# Study questions: a minibinder for a methyltransferase

The target is methylated-DNA--[protein]-cysteine S-methyltransferase, possibly one domain of it. The binder is an 81-residue minibinder. In each round, edits are made to the baseline, the best design so far. Every structure and outcome here comes from a prediction model, and no experiment has tested any of them.

Target sequence: MNFHEKCYDLLKKIPKGKVTSYKEIANALGTKAYRAVGTAMNKNPNPVEVPCHRVVKTDGSLGGYAYGDIKKIALLKEEGIKVKDGKIVNFEAILHHFS
Starting binder sequence: SEEEREEREKREFIKRLTPEMEKIVRRMEKLEKGDPERLRLKAELRRKLKRVSEIVKEDIEKYVSDEKLARLVRIDEALYQ

The predicted pose of the binder on its target:
Amino acid sequence: MNFHEKCYDLLKKIPKGKVTSYKEIANALGTKAYRAVGTAMNKNPNPVEVPCHRVVKTDGSLGGYAYGDIKKIALLKEEGIKVKDGKIVNFEAILHHFS
Amino acid sequence: SEEEREEREKREFIKRLTPEMEKIVRRMEKLEKGDPERLRLKAELRRKLKRVSEIVKEDIEKYVSDEKLARLVRIDEALYQ
Repeated sequence: MNFHEKCYDLLKKIPKGKVTSYKEIANALGTKAYRAVGTAMNKNPNPVEVPCHRVVKTDGSLGGYAYGDIKKIALLKEEGIKVKDGKIVNFEAILHHFS
Repeated sequence: SEEEREEREKREFIKRLTPEMEKIVRRMEKLEKGDPERLRLKAELRRKLKRVSEIVKEDIEKYVSDEKLARLVRIDEALYQ
């Protein structure tokens, strides 16, 4: 599997109502290539089904989304995830770790 | 209070801008991609959406109803089509 496909397989493991970070994905792949993970998120061919909207920055701030900030916010809200001051509320509690 | 006034102003801002942005989307849809007017409208739309998104990020539940959020999502999607 190529790098992007490995990223998308990890994304599929993130439960609805949880988030992860670029750092968590990179660590799960044994790399520190955070920018490359971000590129994979931006090139996701199946958004929503492959839930790149659940990926945020290490400090819990939302970061970007290929289809705009409002769409990302709406998807997170639909999953019961609260956002305040640009950051995930209770971030540590809903942060998904890969193994 | 001062906080209540600011919150009302933010809600009113979103309420006023949403139909303005929907109007821009409708105008863009009548123009070909690459048309200078379409590019100008797209840039205007992006600026308005950014201002609205900053408010929504402050507290997603406080400033928009589900109906209003659905409208903003459709506007956002039009920007990236």

The site combines a target helix, where Ile70, Ile73 and Ala74 offer a greasy strip beside Lys71 and Lys77, with loops holding Tyr67, Gly68 and the stretch from Ile81 to Gly86. In the starting design, binder helix 2 brings Ser53, Val56 and Lys57 to this surface, and Lys57 forms a salt bridge with target Asp69. A loop carries binder residues 59 to 61. Helix 3 supplies Asp66, Leu69, Asp76, Glu77 and Tyr80.

1. I'm worried that isoleucine in place of Leu72 might wreck binding. Should I be? Leu72 sits on binder helix 3 and only grazes target Ile70. Result: Yes, binding is predicted to worsen, and the baseline stays. Ile72 actually rests more fully against target Ile70, so its own contact does not explain the decline. Nearby, binder Asp76 loses its touch on target Gly68 and a hydrogen bond to the backbone of Lys71, which may be part of the cost.

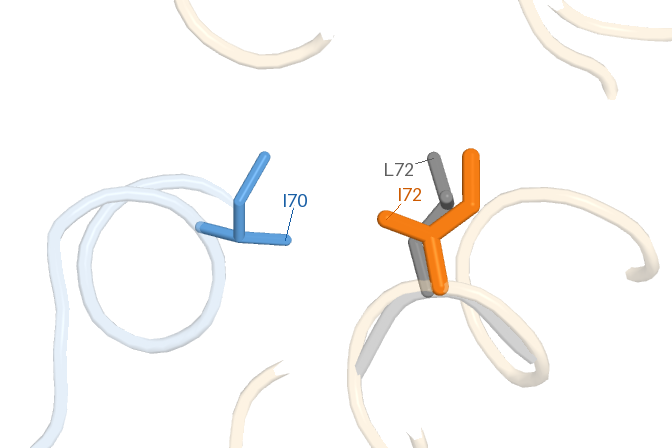
Isoleucine in place of Leu72, with the old side chain in gray, the new one in orange and target Ile70 in blue. The close-ups each come from a single predicted structure, whose polar contacts are dashed; the text follows the consensus of the predictions, so the two can differ.

2. I'm tempted to drop the pair tyrosine in place of Asp66 and tryptophan in place of Asp76 from the panel. Would that mean missing a better binder? Both are on helix 3. Asp66 forms a salt bridge with target Lys77; Asp76 touches Gly68 and Ile70 and hydrogen-bonds to the backbone of Ile70 and Lys71. Result: No, drop it; binding is predicted to decline, and the baseline stays. Tyr66 touches Lys77 without a salt bridge, while Trp76 shifts to Tyr67 and Lys71, leaving Ile70. Losing the negative charge beside Lys77 is a likely factor, though the edits are not separated.

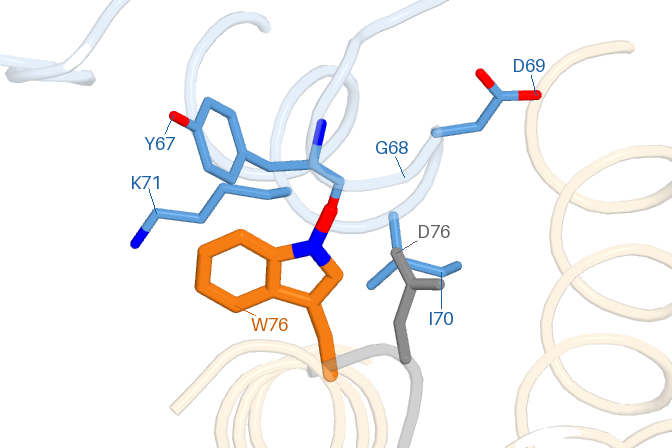
Tryptophan in place of Asp76, near target Tyr67, Gly68, Asp69, Ile70 and Lys71.

3. Does lysine in place of Glu61 weaken binding? Glu61, in the binder's loop, forms a salt bridge with target Lys77. Result: Yes, it is predicted to, and the baseline stays. Lys61 still lies against target Lys77, but two positive charges now face each other, and their repulsion probably accounts for the loss.

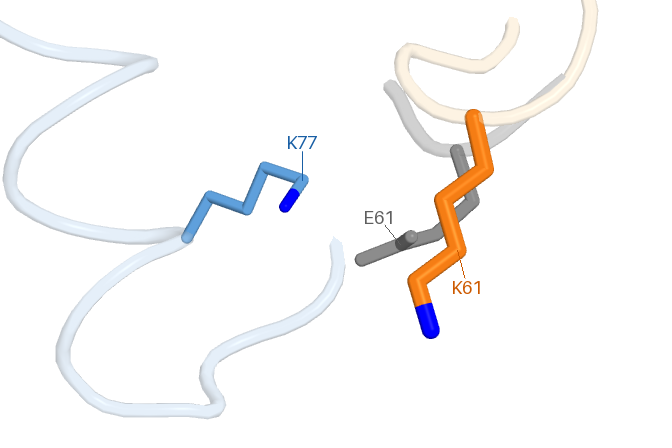
Lysine in place of Glu61, near target Lys77.

4. Predict the direction in which glutamine in place of Glu58 plus tyrosine in place of Ile60 shifts affinity for the target. Residue 58 ends helix 2, and its backbone hydrogen-bonds with the backbone of target Asp85. Ile60, in the loop, touches Ile73 and Lys77. Result: Upward; affinity likely rises, and both edits enter the baseline. Gln58 keeps the backbone bond. Tyr60 adds contacts with target Lys82 and Val83 and a side-chain hydrogen bond to the backbone of Ile81, while binder Glu61 loses its salt bridge with Lys77. The larger, aromatic Tyr60 plausibly covers more surface, but this round alone cannot divide the credit.

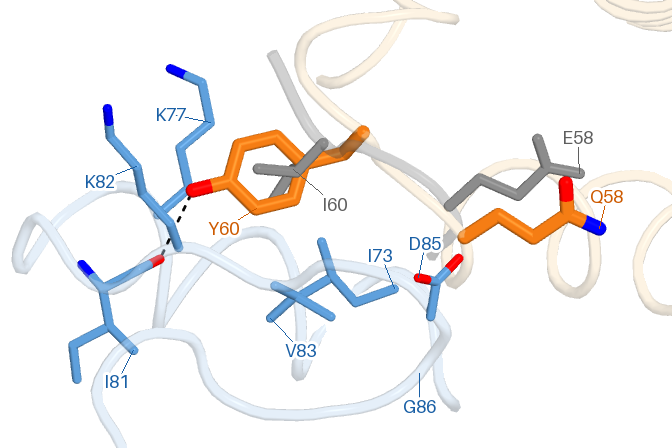
Tyrosine in place of Ile60 and glutamine in place of Glu58, near target Ile73, Lys77, Ile81, Lys82, Val83, Asp85 and Gly86.

5. Is the variant with phenylalanine in place of Leu69 a poorer binder of the target than the baseline? Leu69, on helix 3, lies against target Ala74 and Lys77. Result: No, it is predicted to be a better binder, and Phe69 joins the baseline. It keeps both contacts and reaches Ile73 as well. A bigger hydrophobic side chain probably suits this greasy strip, enough to outweigh the loss of Tyr60's hydrogen bond to the backbone of Ile81.

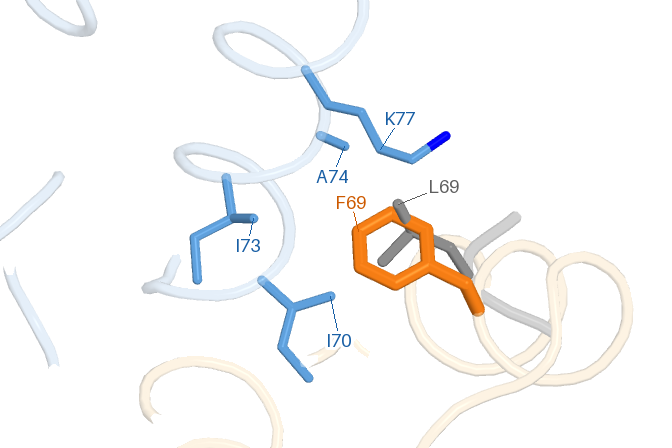
Phenylalanine in place of Leu69, near target Ile70, Ile73, Ala74 and Lys77.

6. I'm worried that alanine in place of Leu17 together with aspartate in place of Glu61 might wreck binding. Should I be? Leu17, on helix 1, has no steady contact with the target. Glu61 now touches Lys82 and forms a salt bridge with it. Result: No, the pair seems to leave predicted binding alone, and the baseline stays. Ala17 also makes no steady contact, and Asp61 keeps the salt bridge. Retaining the negative charge at 61 probably matters more than its length.

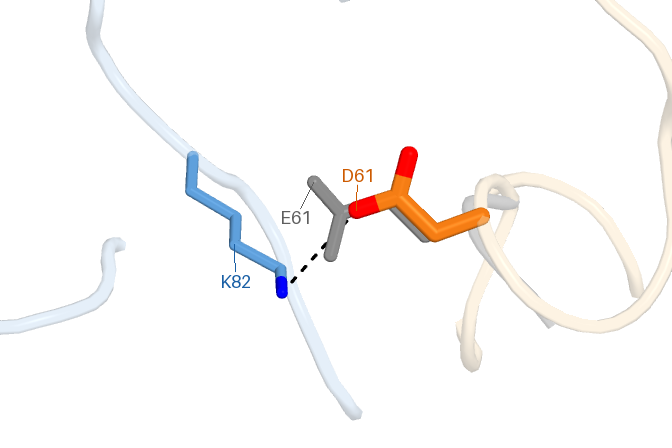
Aspartate in place of Glu61, near target Lys82.

7. I'm tempted to drop methionine in place of Leu72 plus aspartate in place of Glu77 from the panel. Would that mean missing a better binder? Both are on helix 3: Leu72 now rests on target Ile70, and Glu77 touches Lys71 and forms a salt bridge with it. Result: No, drop it; binding is predicted to decline, and the baseline stays. Asp77 keeps its salt bridge, but Met72 merely grazes Ile70. That looser contact is a suspect, yet round 1 also lost ground with a fuller one, so contact alone does not explain position 72.

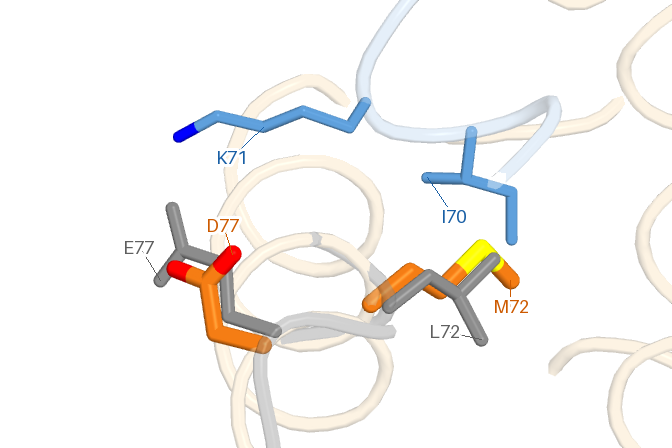
Aspartate in place of Glu77 and methionine in place of Leu72, near target Ile70 and Lys71.

8. Does glutamate in place of Asp66 weaken binding? In the current baseline, Asp66 on helix 3 sits close to target Lys77 but makes little contact. Result: No, predicted binding looks unaffected, and the baseline stays. Glu66 does form a salt bridge with Lys77, yet no gain follows. Both residues carry the same negative charge, which may be why they score alike.

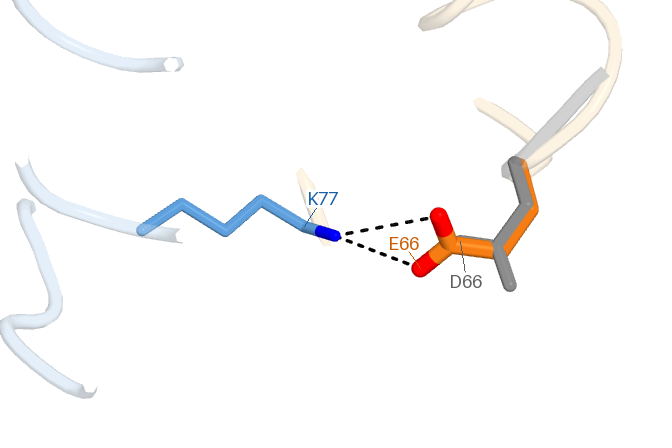
Glutamate in place of Asp66, near target Lys77.

9. Predict the direction in which lysine in place of Glu61 plus phenylalanine in place of Tyr80 shifts affinity for the target. Glu61 forms a salt bridge with target Lys82; Tyr80, near the end of helix 3, touches Ala66, Tyr67 and Gly68. Result: Sharply downward; affinity likely drops by a large margin, and the baseline stays. Phe80 keeps all three contacts, whereas Lys61 has no steady one. Placing a positive charge near target lysines is the likelier fault, in line with round 3, but the cost of Phe80 is not isolated.

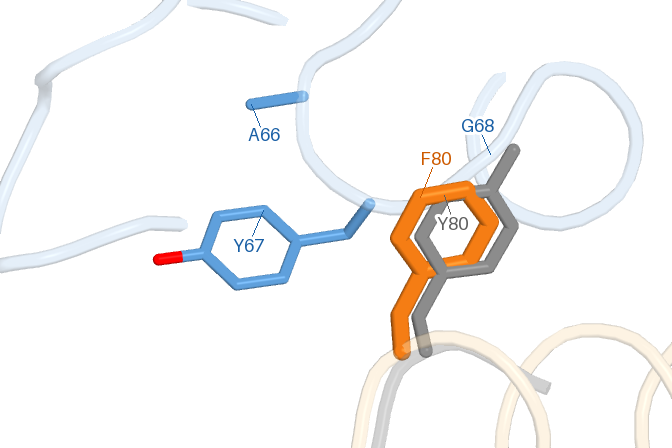
Phenylalanine in place of Tyr80, near target Ala66, Tyr67 and Gly68.

10. Is the variant with asparagine in place of Asp76 and aspartate in place of Glu77 a poorer binder of the target than the baseline? Asp76 touches Ile70 and hydrogen-bonds to the backbone of Lys71; Glu77 touches Lys71 and forms a salt bridge with it. Result: No, it is predicted to be a better binder, and both edits enter the baseline. Asn76 still touches Ile70, and its side chain now hydrogen-bonds to the backbone of Tyr67. Asp77 retains the salt bridge. Asparagine is uncharged but still polar, which may suit this spot; the pair shares the credit.

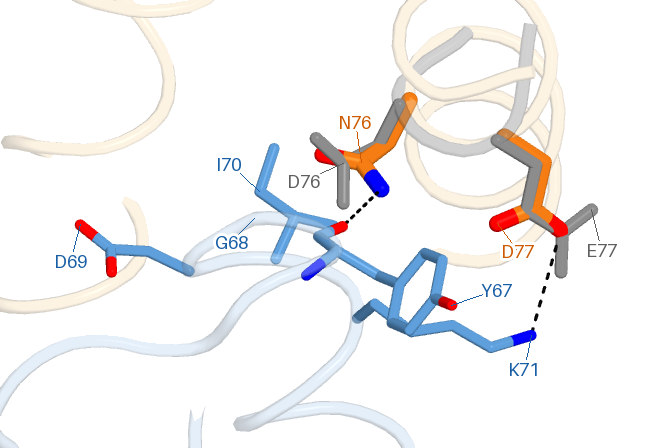
Asparagine in place of Asp76 and aspartate in place of Glu77, near target Tyr67, Gly68, Asp69, Ile70 and Lys71.

11. I'm worried that tryptophan in place of Asp59 plus tyrosine in place of Asn76 might wreck binding. Should I be? Asp59, in the loop, forms a salt bridge with target Lys84; Asn76 has the contacts just described. Result: Yes, binding is predicted to worsen greatly, and the baseline stays. Trp59 touches Lys84 and Val89 but cannot replace the salt bridge. Tyr76 meets Gly68 and Ile70 without the hydrogen bond to Tyr67, and binder Tyr80 loses Gly68. The lost charge at 59 probably hurts, though neither edit is tested alone.

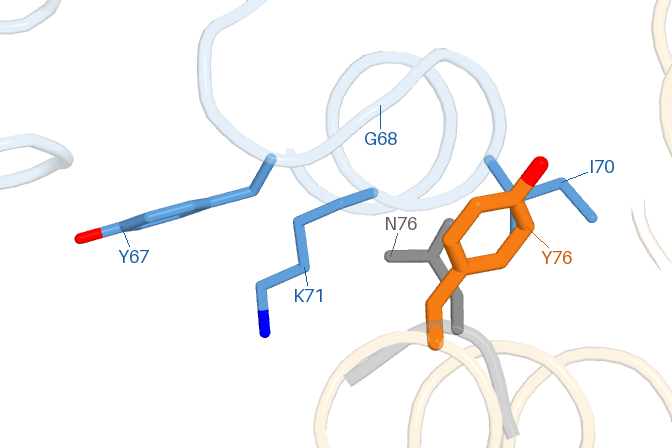
Tyrosine in place of Asn76, near target Tyr67, Gly68, Ile70 and Lys71.

12. I'm tempted to drop asparagine in place of Tyr80 from the panel. Would that mean missing a better binder? Tyr80 lies against target Tyr67 and Gly68. Result: No, drop it; binding is predicted to decline, and the baseline stays. Asn80 touches Tyr67 and hydrogen-bonds to its backbone, but no longer reaches Gly68. A smaller side chain with no aromatic ring probably covers too little here.

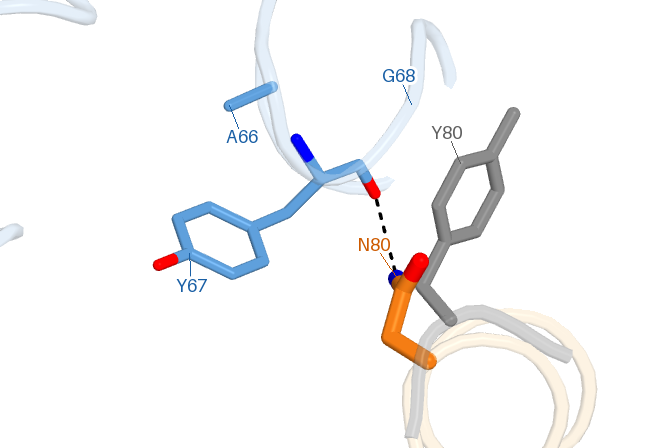
Asparagine in place of Tyr80, near target Ala66, Tyr67 and Gly68.

13. Does glutamate in place of Gln58 weaken binding? This restores the starting residue, whose backbone hydrogen-bonds with the backbone of target Asp85. Result: No, predicted binding looks unaffected, and the baseline stays. The bond persists, as expected when the side chain takes no part in it. This suggests that Tyr60 brought most of round 4's gain, although the surrounding design has since changed.

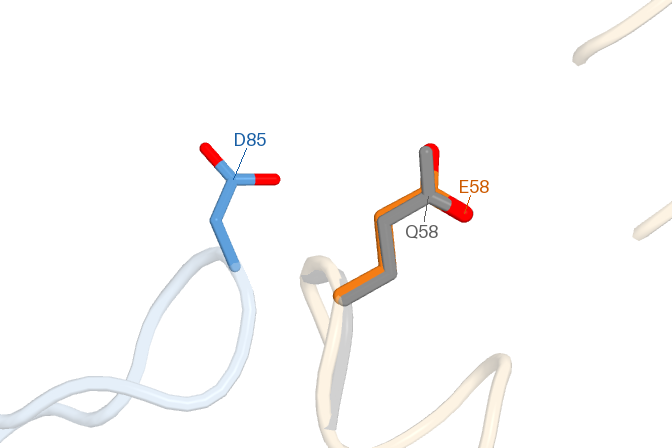
Glutamate in place of Gln58, near target Asp85.

14. Predict the direction in which valine in place of Glu61 plus leucine in place of Tyr80 shifts affinity for the target. Glu61 forms a salt bridge with Lys82, and Tyr80 covers Tyr67 and Gly68. Result: Steeply downward; affinity likely drops by a large margin, and the baseline stays. The binder also settles differently on the target. Val61 only brushes Val83, and Leu80 keeps Tyr67 but not Gly68. Losing a charge and an aromatic ring together is the probable cause, with the shares unknown.

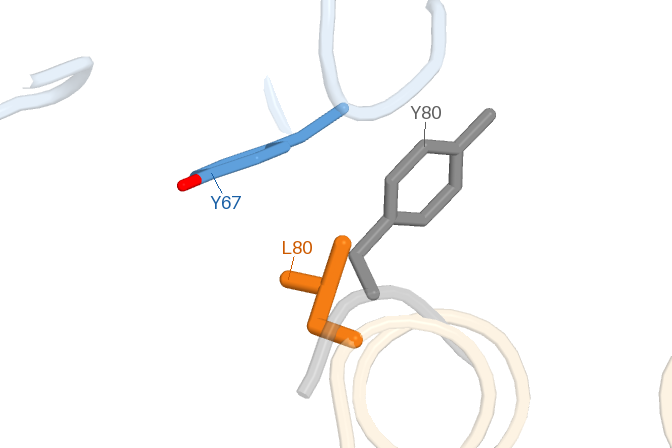
Leucine in place of Tyr80, near target Tyr67, with the old binder laid onto the new pose.

15. Is the variant with tyrosine in place of Asn76 and asparagine in place of Tyr80 a poorer binder of the target than the baseline? Asn76 touches Ile70 and hydrogen-bonds to the backbone of Tyr67; Tyr80 touches Tyr67 and Gly68. Result: Yes, a far poorer binder by prediction, and the baseline stays. Tyr76 takes over the contacts with Tyr67 and Gly68 but gives up Ile70, while Asn80 scarcely meets Tyr67. An aromatic ring at 76 apparently does not make up for one missing at 80.

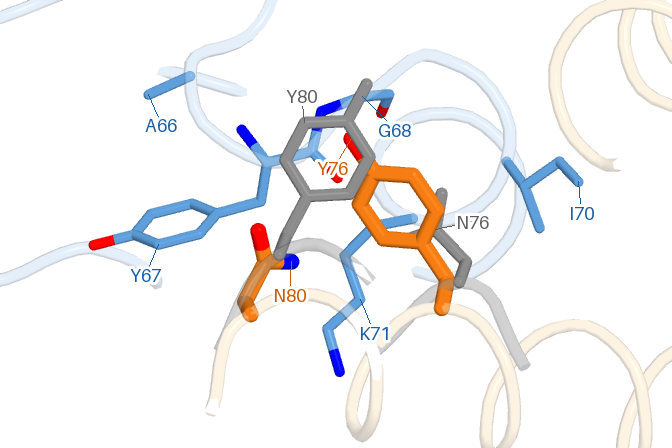
Tyrosine in place of Asn76 and asparagine in place of Tyr80, near target Ala66, Tyr67, Gly68, Ile70 and Lys71.

16. I'm worried that glutamate in place of Asp66 might wreck binding. Should I be? The edit from round 8 returns on a changed baseline, where Asp66 does form a salt bridge with target Lys77. Result: No, it seems to leave predicted binding alone, and the baseline stays. Glu66 makes the same salt bridge, so either acid appears to serve.

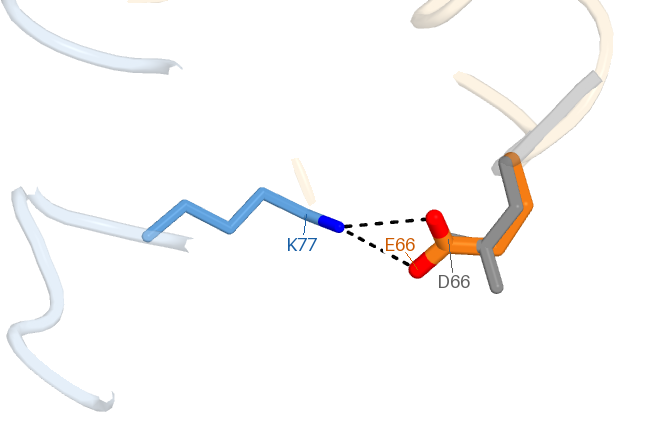
Glutamate in place of Asp66, near target Lys77.

The best design overall is therefore the one from round 10. It carries Gln58, Tyr60, Phe69, Asn76 and Asp77, and is predicted to bind far better than the start.

Final binder sequence: SEEEREEREKREFIKRLTPEMEKIVRRMEKLEKGDPERLRLKAELRRKLKRVSEIVKQDYEKYVSDEKFARLVRINDALYQ

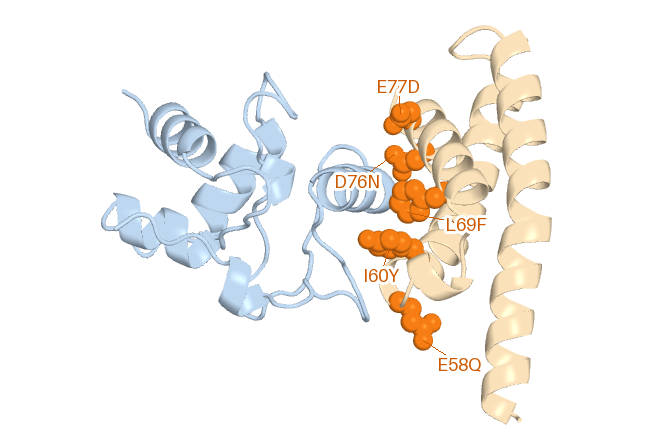
The whole final complex, with the target in pale blue, the binder in pale orange and the side chains that differ from the start as orange spheres.

What does this target want from a binder? The predictions favor large hydrophobic or aromatic side chains over the strip around Ile73, Ala74 and Lys77: tyrosine at 60 and phenylalanine at 69. They favor keeping Tyr80 against Tyr67 and Gly68, since asparagine there costs binding on its own; phenylalanine and leucine fared badly only alongside edits at 61. Leu72 is best left in place, for reasons the contacts leave unclear.

Around the target's lysines, the predictions favor acids. Either aspartate or glutamate serves at 66 and apparently at 61, where lysine is harmful. Asp59 and Asp77 face Lys84 and Lys71, though neither was tested alone. Position 76 seems to want a small polar residue such as asparagine: tryptophan and tyrosine there appeared only in losing pairs. Position 58 accepts glutamate or glutamine, because its backbone makes the contact. Above all, avoid putting positive charge beside the lysines or giving up Tyr80's aromatic cover.